# Shaping a minibinder for a cellobiose transporter's IIB component

The target is the cellobiose-specific IIB component of a phosphotransferase system from Bacillota, part of the machinery that phosphorylates sugar as it enters the cell.

Target sequence: MNNQKEYTILLICSAGVSTGIIVKQMQHIADQRGLHAHIYSAPALLAEQIIQTQKLDALLIGPQSEYEINRLKDYLQVKAIPYTLIKKEDYETINGNAILDEAIELISNSN

The binder is a 65-residue miniprotein that meets the target mainly with two helices.

Starting binder sequence: NVVYSEDDFRDFMAEFYENAIRVIIYLRRRVRNGEITRREARRELREFFDDFLDELRDFLRRMPQ

The two are predicted to dock like this:
């Protein structure tokens, strides 16, 4: 079976529905680019469980959820998962192309 | 800039429904395991729904009247 490595990218916001819209756009763009990625969203409240039980290559955090970093950073560091806040302008304009670039840059810069 | 359709709204509400289920099950498990109190779980759930209402208002502003 010919399986390619697939990057797993999680976006979170408080209720996980606004990022769901962005994720659909990002997934479409990733497919158009030939990038093998699984991009999904979840409520921030579930992020700890996801970090501990699932493979993540990157976590993108909605700009209004910045306070979640304090709670999540130790879990992310133990798992060596890179994370960043989504740029506010890109989030508010639903710019999936720019946010996907942010995710790719984050992954490529993690060592 | 973005204008949402009624189909987008159906997807938005379906995602909320799934997220609410996952959050409720998660909070109930944490109470059962002694990780949080019932009061703490109620507070977290209220905050989740308040945050959903904010996301819903933003969504509705982007739908046609």
């Amino acid at each position: 079976m010919n399986n390619q490595k697939e990057y797993t990218i999680l976006l979170i916001c408080s209720a996980g529905v606004s990022t769901g819209i962005i994720v659909k756009q990002m997934q479409h763009i990733a497919d158009q680019r030939g990038l093998h990625a699984h991009i999904y969203s979840a409520p921030a409240l579930l992020a700890e469980q996801i970090i501990q039980t699932q493979k993540l290559d990157a976590l993108l955090i909605g700009p209004q959820s910045e306070y979640e970093i304090n709670r999540l950073k130790d879990y992310l560091q133990v798992k060596a998962i890179p994370y960043t806040l989504i740029k506010k302008e890109d989030y508010e304009t639903i710019n999936g192309n720019a946010i996907l670039d942010e995710a790719i840059e984050l992954i490529s810069n993690s060592n | 800039n973005v204008v949402y359709s009624e189909d987008d709204f159906r997807d938005f509400m379906a995602e909320f429904y799934e997220n609410a289920i996952r959050v409720i099950i998660y909070l109930r498990r944490r109470v059962r395991n002694g990780e949080i109190t019932r009061r703490e779980a109620r507070r977290e759930l209220r905050e989740f729904f308040d945050d959903f209402l904010d996301e819903l208002r933003d969504f509705l502003r982007r739908m046609p009247q």

The site on the target includes a loop from Ser14 to Gly16 and the helix that follows, bearing Val17, Ser18, Ile21 and Lys24. On one side lie Pro43, Leu45, Leu46 and Gln49, and on the other Glu92 and Ile94. All structures here, and all verdicts on whether a mutation helps, harms or preserves binding, are computed rather than measured.

## 1. Mutant I21G

Q: Relative to the starting design, is I21G predicted to be a tighter or a looser binder of the target?

A: Neither; its predicted affinity is about the same. The binder's Ile21, in helix 1, makes no steady contact with the target, and nor does glycine. Glycine can weaken a helix, but no clear cost shows here. The starting design remains the best design so far.

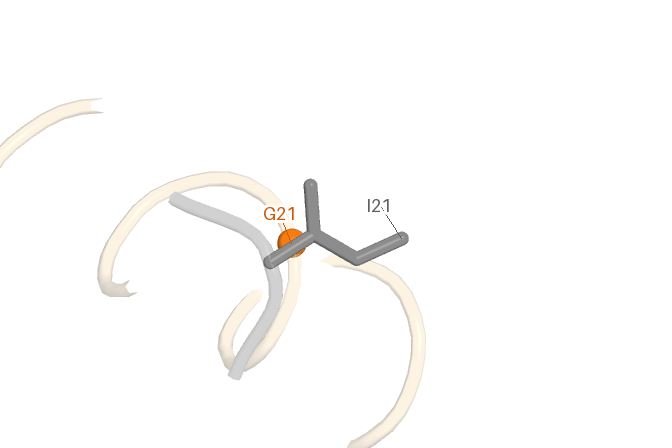
The binder's I21G mutation, with no target residue near enough to draw; close-ups show the old side chain in gray, the new in orange and target residues in blue. Here and below, any dashes link polar atoms that lie close in one sampled model; the text counts only contacts that most of the models share.

## 2. Mutant E44V

Q: Does E44V improve predicted binding to the target?

A: No, it's roughly neutral. Glu44, in the binder's helix 2, rests against the target's Leu45, and valine does the same. A leucine offers a charge nothing to pair with, so the small hydrocarbon side chain probably just replaces the glutamate's carbon stem. The mutation is not kept.

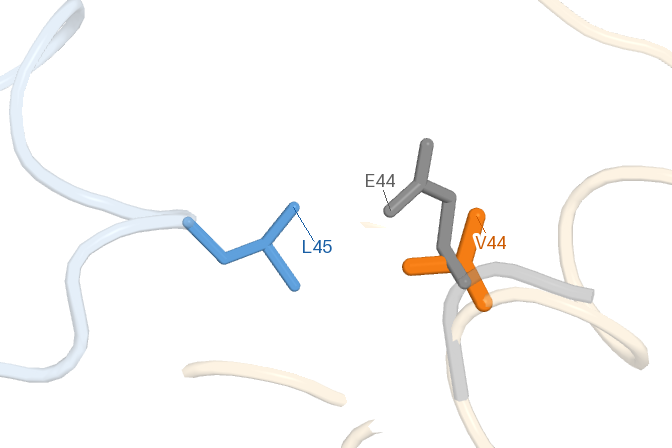
E44V beside the target's Leu45.

## 3. Mutant Y26I

Q: Should Y26I be considered a downgrade from the best design so far?

A: Yes, it is a predicted downgrade. Tyr26, in the binder's helix 1, lies against the target's Leu45, Leu46 and Gln49. Isoleucine keeps Leu46 and Gln49 but loses Leu45. Nearby, the binder's Val23 parts from Leu46 and its Leu27 from Leu45, while its Arg30 gains a hydrogen bond to the Leu45 backbone.

A short, branched side chain seems unable to cover this patch as a broad ring does, even though it is hydrophobic. Tyr26 stays.

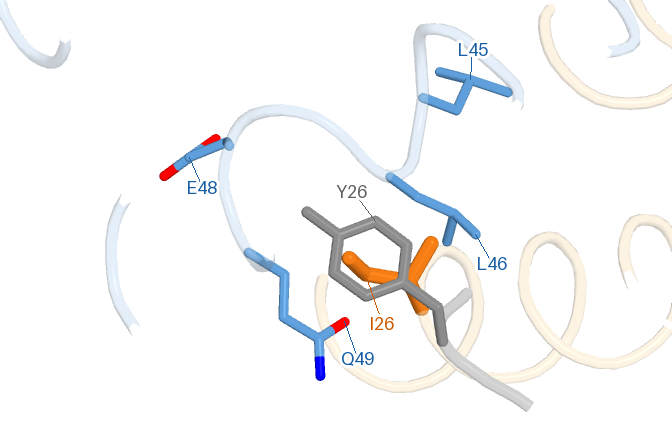
Y26I with the target's Leu45, Leu46, Glu48 and Gln49.

## 4. Mutant V23W

Q: How would you characterise the predicted binding outcome of V23W?

A: Severely impaired binding. Val23, in the binder's helix 1, nestles among the target's Pro43, Leu45 and Leu46. With tryptophan there, the complex cannot be modelled reliably, so there are no new contacts to read. The likeliest explanation is that the large indole does not fit where valine sits. Val23 stays.

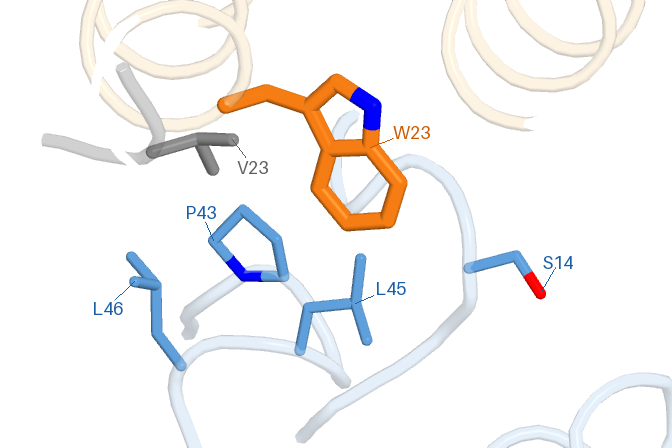
V23W with the target's Ser14, Pro43, Leu45 and Leu46.

## 5. Mutant Y26Q

Q: Compared with the best design so far, is Y26Q expected to bind more tightly or more loosely?

A: More loosely. Glutamine at binder position 26 still touches the target's Leu46 and forms a hydrogen bond to the Leu45 backbone, but it gives up tyrosine's packing against Leu45 and Gln49. Together with Y26I, this suggests that the ring's coverage is worth more than an added polar bond. The starting design stands.

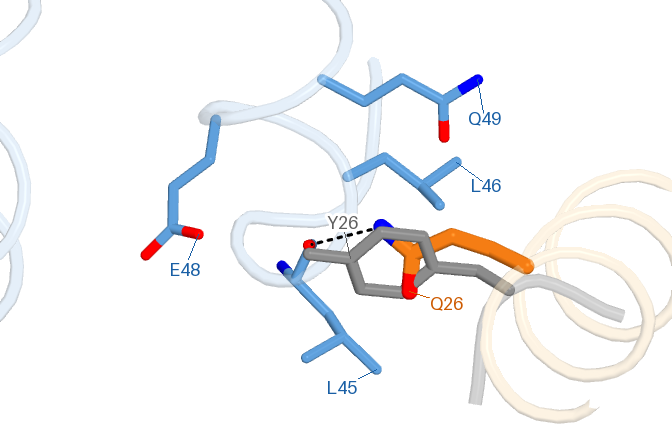
Y26Q with the target's Leu45, Leu46, Glu48 and Gln49.

## 6. Mutant F48T

Q: Does F48T improve binding to the target in the prediction?

A: No, it makes predicted binding worse. Phe48 reaches from the binder's helix 2 to the target's Ala15 and Pro43. Threonine only grazes Ala15 and Leu45, and no longer meets Pro43. Being smaller and partly polar, it probably leaves this nonpolar surface poorly covered. Phe48 stays.

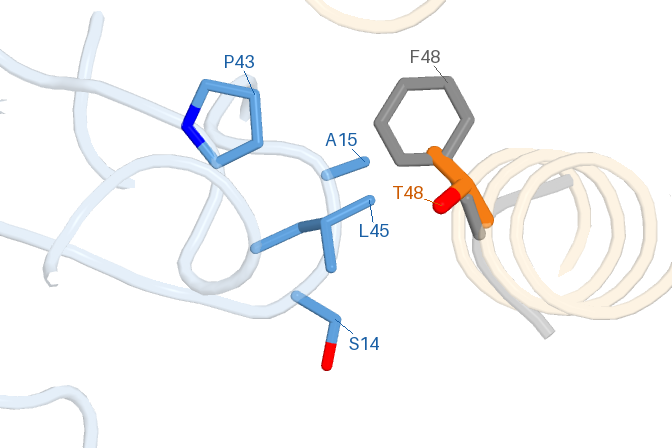
F48T with the target's Ser14, Ala15, Pro43 and Leu45.

## 7. Mutant E15I+R22K+E44I

Q: We would like to know whether E15I+R22K+E44I counts as a downgrade from the best design so far. Does it?

A: No, it is a predicted upgrade. In the binder's helix 1, Glu15 touches the target's Val17 and hydrogen-bonds to Ser41. Isoleucine gives up that bond but spreads across Val17, Gly20 and Ile21. The other mutations lighten their contacts: Lys22 only brushes the target's Leu46, where arginine packs, and Ile44 only brushes Leu45.

Elsewhere, the binder's Phe48 reaches Leu45 and its Arg62 forms a salt bridge with the target's Glu92. Its Leu27 loses Leu45, and its Phe59 loses the target's Ile21.

Replacing a charge with hydrocarbon over a nonpolar helix face is a plausible source of the gain, but no mutant isolates E15I. All three mutations are carried forward in the new best design so far.

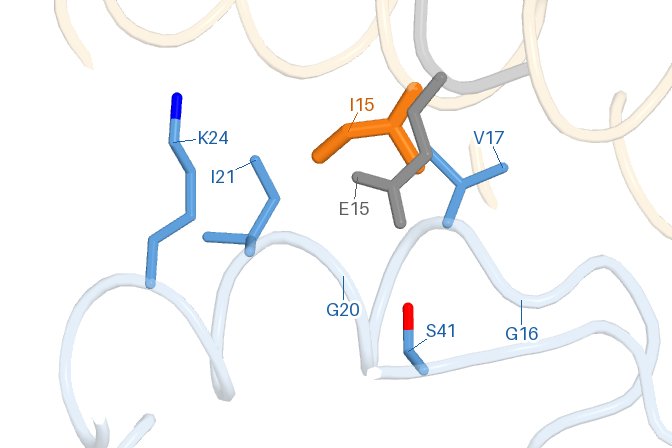
E15I with the target's Gly16, Val17, Gly20, Ile21, Lys24 and Ser41.

## 8. Mutant Y26F

Q: What is the predicted binding outcome of Y26F?

A: Essentially unchanged binding. Phenylalanine at binder position 26 meets the target's Leu45, Leu46 and Gln49, just as tyrosine does. The binder's Ile44 takes up packing on Leu45 as Phe48 drops it, and the Arg62 salt bridge to the target's Glu92 disappears.

Set beside Y26I and Y26Q, this points to the aromatic ring as the useful part, with the hydroxyl dispensable. The mutation is not adopted.

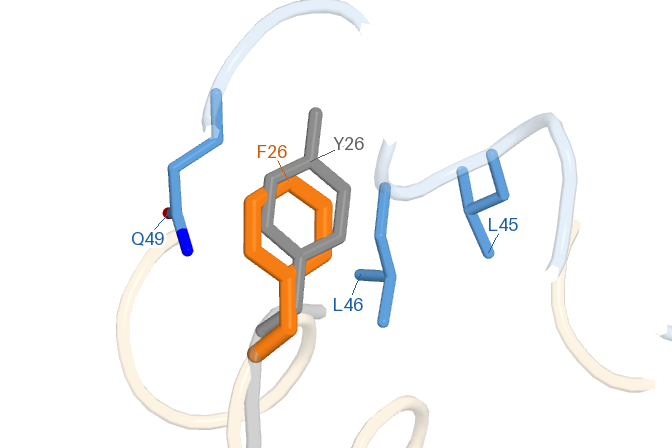
Y26F with the target's Leu45, Leu46 and Gln49.

## 9. Mutant Y17R

Q: Relative to the best design so far, is Y17R modelled as a tighter or a looser binder?

A: Neither; predicted affinity roughly matches. Binder position 17, in helix 1, has no steady target contact as either tyrosine or arginine, which probably explains the tolerance. The salt bridge between the binder's Arg62 and the target's Glu92 again vanishes without evident cost. Tyr17 stays.

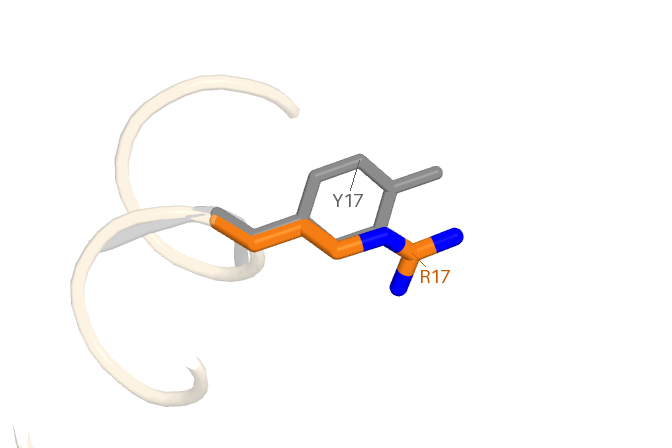
Y17R, with no target residue close enough to be drawn.

## 10. Mutant V23W

Q: Does V23W improve predicted binding when added to the design carrying E15I+R22K+E44I?

A: No, it makes predicted binding far worse. The binder's Val23 still sits among the target's Pro43, Leu45 and Leu46, and tryptophan again leaves no trustworthy model of the complex. The same result in both backgrounds strengthens the inference that space here is limited. Val23 stays.

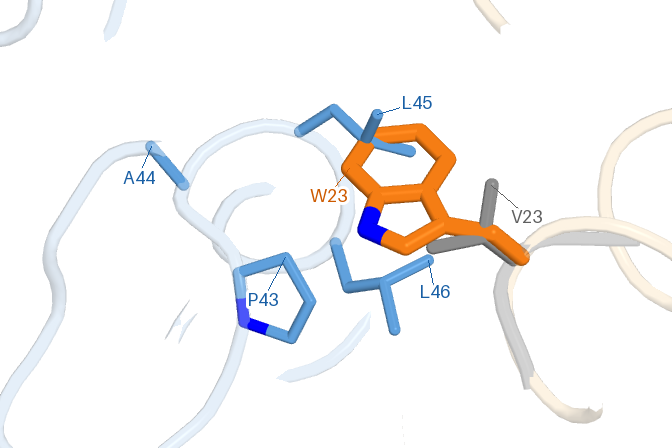
V23W laid onto the earlier design's pose, with the target's Pro43, Ala44, Leu45 and Leu46.

## 11. Mutant D8L

Q: Should D8L be regarded as a downgrade from the best design so far?

A: No, it is an upgrade in predicted binding. Asp8, early in the binder's helix 1, hardly reaches the target's Ile21, whereas leucine packs against it. The binder's Phe59 also returns to Ile21. The binder's Tyr4 leaves Ile21 to lie against the target's Ile94 and hydrogen-bond to the Glu92 backbone. Meanwhile its Arg62 loses a bond to that backbone, and its Val23 loses the target's Leu46.

This single mutation earns the credit, probably because leucine buries a hydrophobic side chain that aspartate suits poorly, though the repositioned Tyr4 may contribute. D8L joins the best design so far.

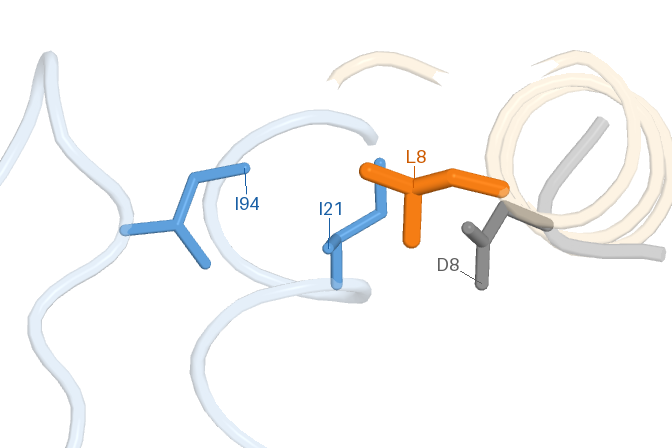
D8L with the target's Ile21 and Ile94.

## 12. Mutant R62Y

Q: How does R62Y affect predicted binding?

A: It impairs it. Arg62, in the binder's helix 2, lies against the target's Glu92 and forms a salt bridge with it. Tyrosine keeps the packing and offers a hydrogen bond, but no charge. The binder's Tyr4 also loses its hold on Glu92 and Ile94. Farther off, Ile44 replaces Phe48 against the target's Leu45, and the binder's Glu55 gains a bond to the target's Ser14 backbone.

The salt bridge alone is a doubtful explanation, since Y26F and Y17R shed it without clear penalty. Disturbance of Tyr4 may matter as well. Arg62 stays.

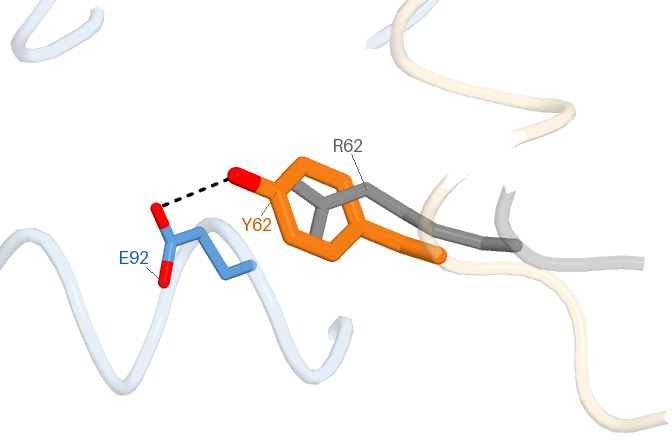
R62Y beside the target's Glu92.

## 13. Mutant L8N+V23A+E55V

Q: Against the best design so far, is L8N+V23A+E55V predicted to bind more tightly or more loosely?

A: Much more loosely. The binder's Asn8 lacks leucine's contact with the target's Ile21, and its Ala23 keeps Leu45 but loses Pro43. In helix 2, the binder's Glu55 hydrogen-bonds to the backbone of the target's Ala15, Val17 and Ser18, and to the Ser18 side chain. Valine cannot make those bonds and merely skims Ser18.

The binder's Tyr4 also lets go of Glu92 and Ile94, and its Phe59 of Ile21, while its Ile44 gains Leu45. Backbone amides at the start of a helix suit a carboxylate, so losing Glu55 is plausibly costly, but the blame cannot be divided among the mutations. None is kept.

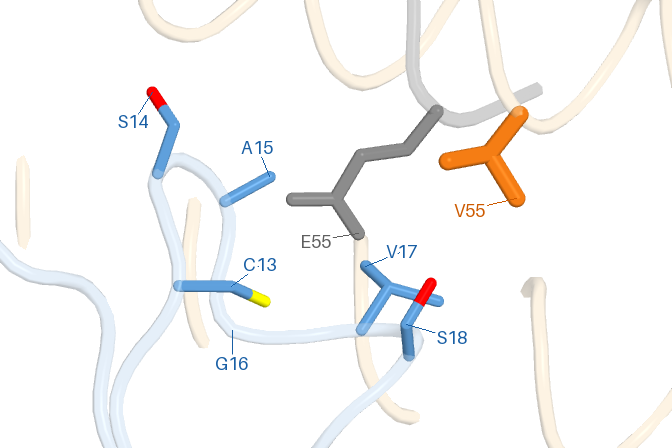
E55V with the target's Cys13, Ser14, Ala15, Gly16, Val17 and Ser18.

## 14. Mutant Y26F

Q: Does Y26F improve predicted binding now that the binder carries Leu8?

A: No, it's roughly neutral. The binder's Phe26 preserves tyrosine's contacts with the target's Leu45, Leu46 and Gln49, and the other contacts hold. Again the ring appears sufficient without its hydroxyl. The best design so far keeps Tyr26.

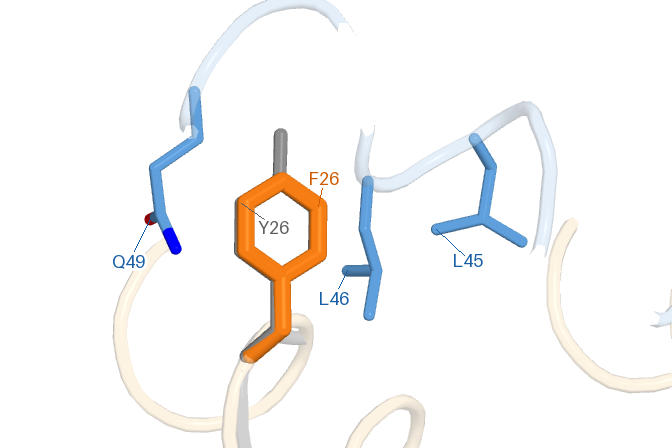
Y26F in the Leu8 design, with the target's Leu45, Leu46 and Gln49.

## 15. Mutant Y4H+D11E+D58T

Q: Is Y4H+D11E+D58T to be considered a downgrade from the best design so far?

A: Yes, it is a predicted downgrade. In the binder's opening loop, His4 loses tyrosine's contacts with the target's Glu92 backbone and Ile94. In helix 1, Glu11 touches the target's Lys24 without forming the salt bridge that aspartate makes. In helix 2, Thr58 loses aspartate's faint contact with the target's Gln64.

The binder's Val2 also leaves Ile94, its Leu8 leaves Ile21 and its Phe48 leaves Leu45, while its Ile15 gains Lys24 and its Ile44 gains Leu45. The binder's N-terminal end seems to loosen, though no single mutation can be blamed. All three are set aside.

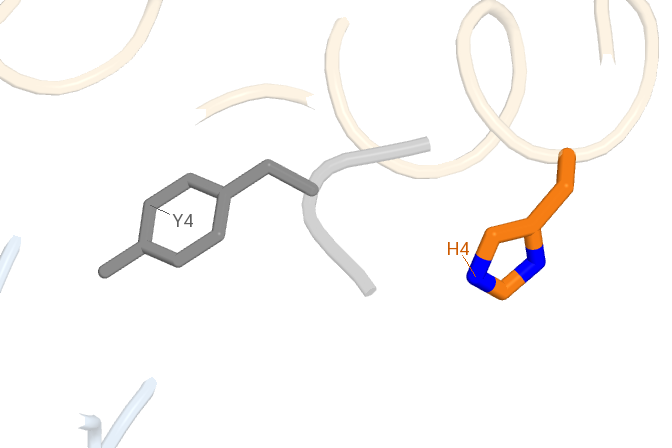
Y4H with the old binder laid onto the new pose, and no target residue near enough to draw.

## 16. Mutant I15S+N19L+F48L

Q: How would you describe the predicted binding outcome of I15S+N19L+F48L?

A: Greatly impaired binding. The complex cannot be modelled with confidence, so only the old contacts offer clues. The binder's Ile15 covers the target's Val17, Gly20 and Ile21, and serine is much smaller and polar. Asn19, in the binder's helix 1, touches the target's Pro43 and hydrogen-bonds to the Ala15 and Gly16 backbone, which a leucine side chain cannot do. The binder's Phe48 spans Ala15, Pro43 and Leu45, and leucine lacks its ring.

Any or all of these changes could be responsible. None is carried forward.

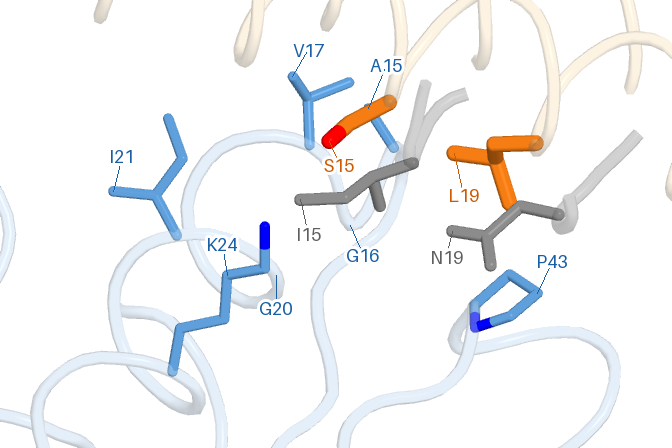
N19L and I15S with the target's Ala15, Gly16, Val17, Gly20, Ile21, Lys24 and Pro43.

## The resulting design

The best design overall carries D8L+E15I+R22K+E44I. It is predicted to bind far better than the starting design, and its interface is modelled with confidence.

Final binder sequence: NVVYSEDLFRDFMAIFYENAIKVIIYLRRRVRNGEITRREARRILREFFDDFLDELRDFLRRMPQ

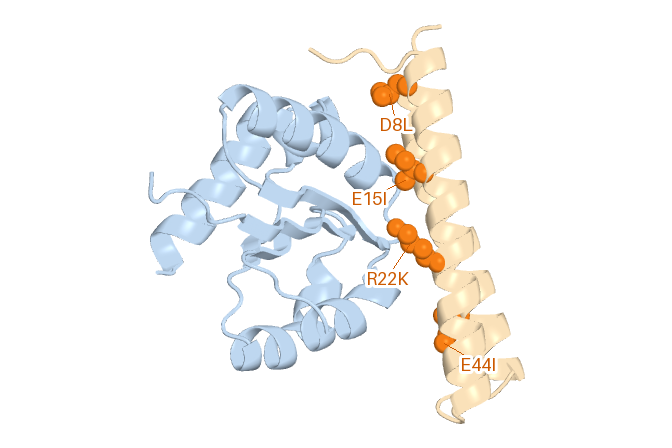
The whole final complex, with the target in pale blue, the binder in pale orange and the side chains that differ from the start as orange spheres.

## What this target wants from a binder

The predictions favor hydrophobic cover over the target's Val17 and Ile21, supplied by the binder's Leu8, Phe12, Ile15, Phe16 and Phe59. Leu8 has the most direct support, since Ile15 arrives with other mutations.

Around the target's Pro43, Leu45 and Leu46, they favor a matching shape: a compact valine at binder position 23, tyrosine or phenylalanine at 26, and phenylalanine at 48. They argue against tryptophan at 23, isoleucine or glutamine at 26, and threonine at 48.

Between these patches, the modelled interface uses the binder's Asn19 and Glu55 to hydrogen-bond to the target's backbone from Ala15 to Ser18. At the edges, the binder's Asp11 pairs with Lys24, its Tyr4 meets Glu92 and Ile94, and its Arg62 is favored over tyrosine beside Glu92. The predictions support keeping these residues, although Tyr4, Asp11, Asn19 and Glu55 are changed only in combinations. Binder positions 17, 21 and 44 appear tolerant of the substitutions tried.

Overall, the predictions favor well-sized nonpolar side chains on the target's hydrophobic patches, with polar groups kept where its backbone needs partners.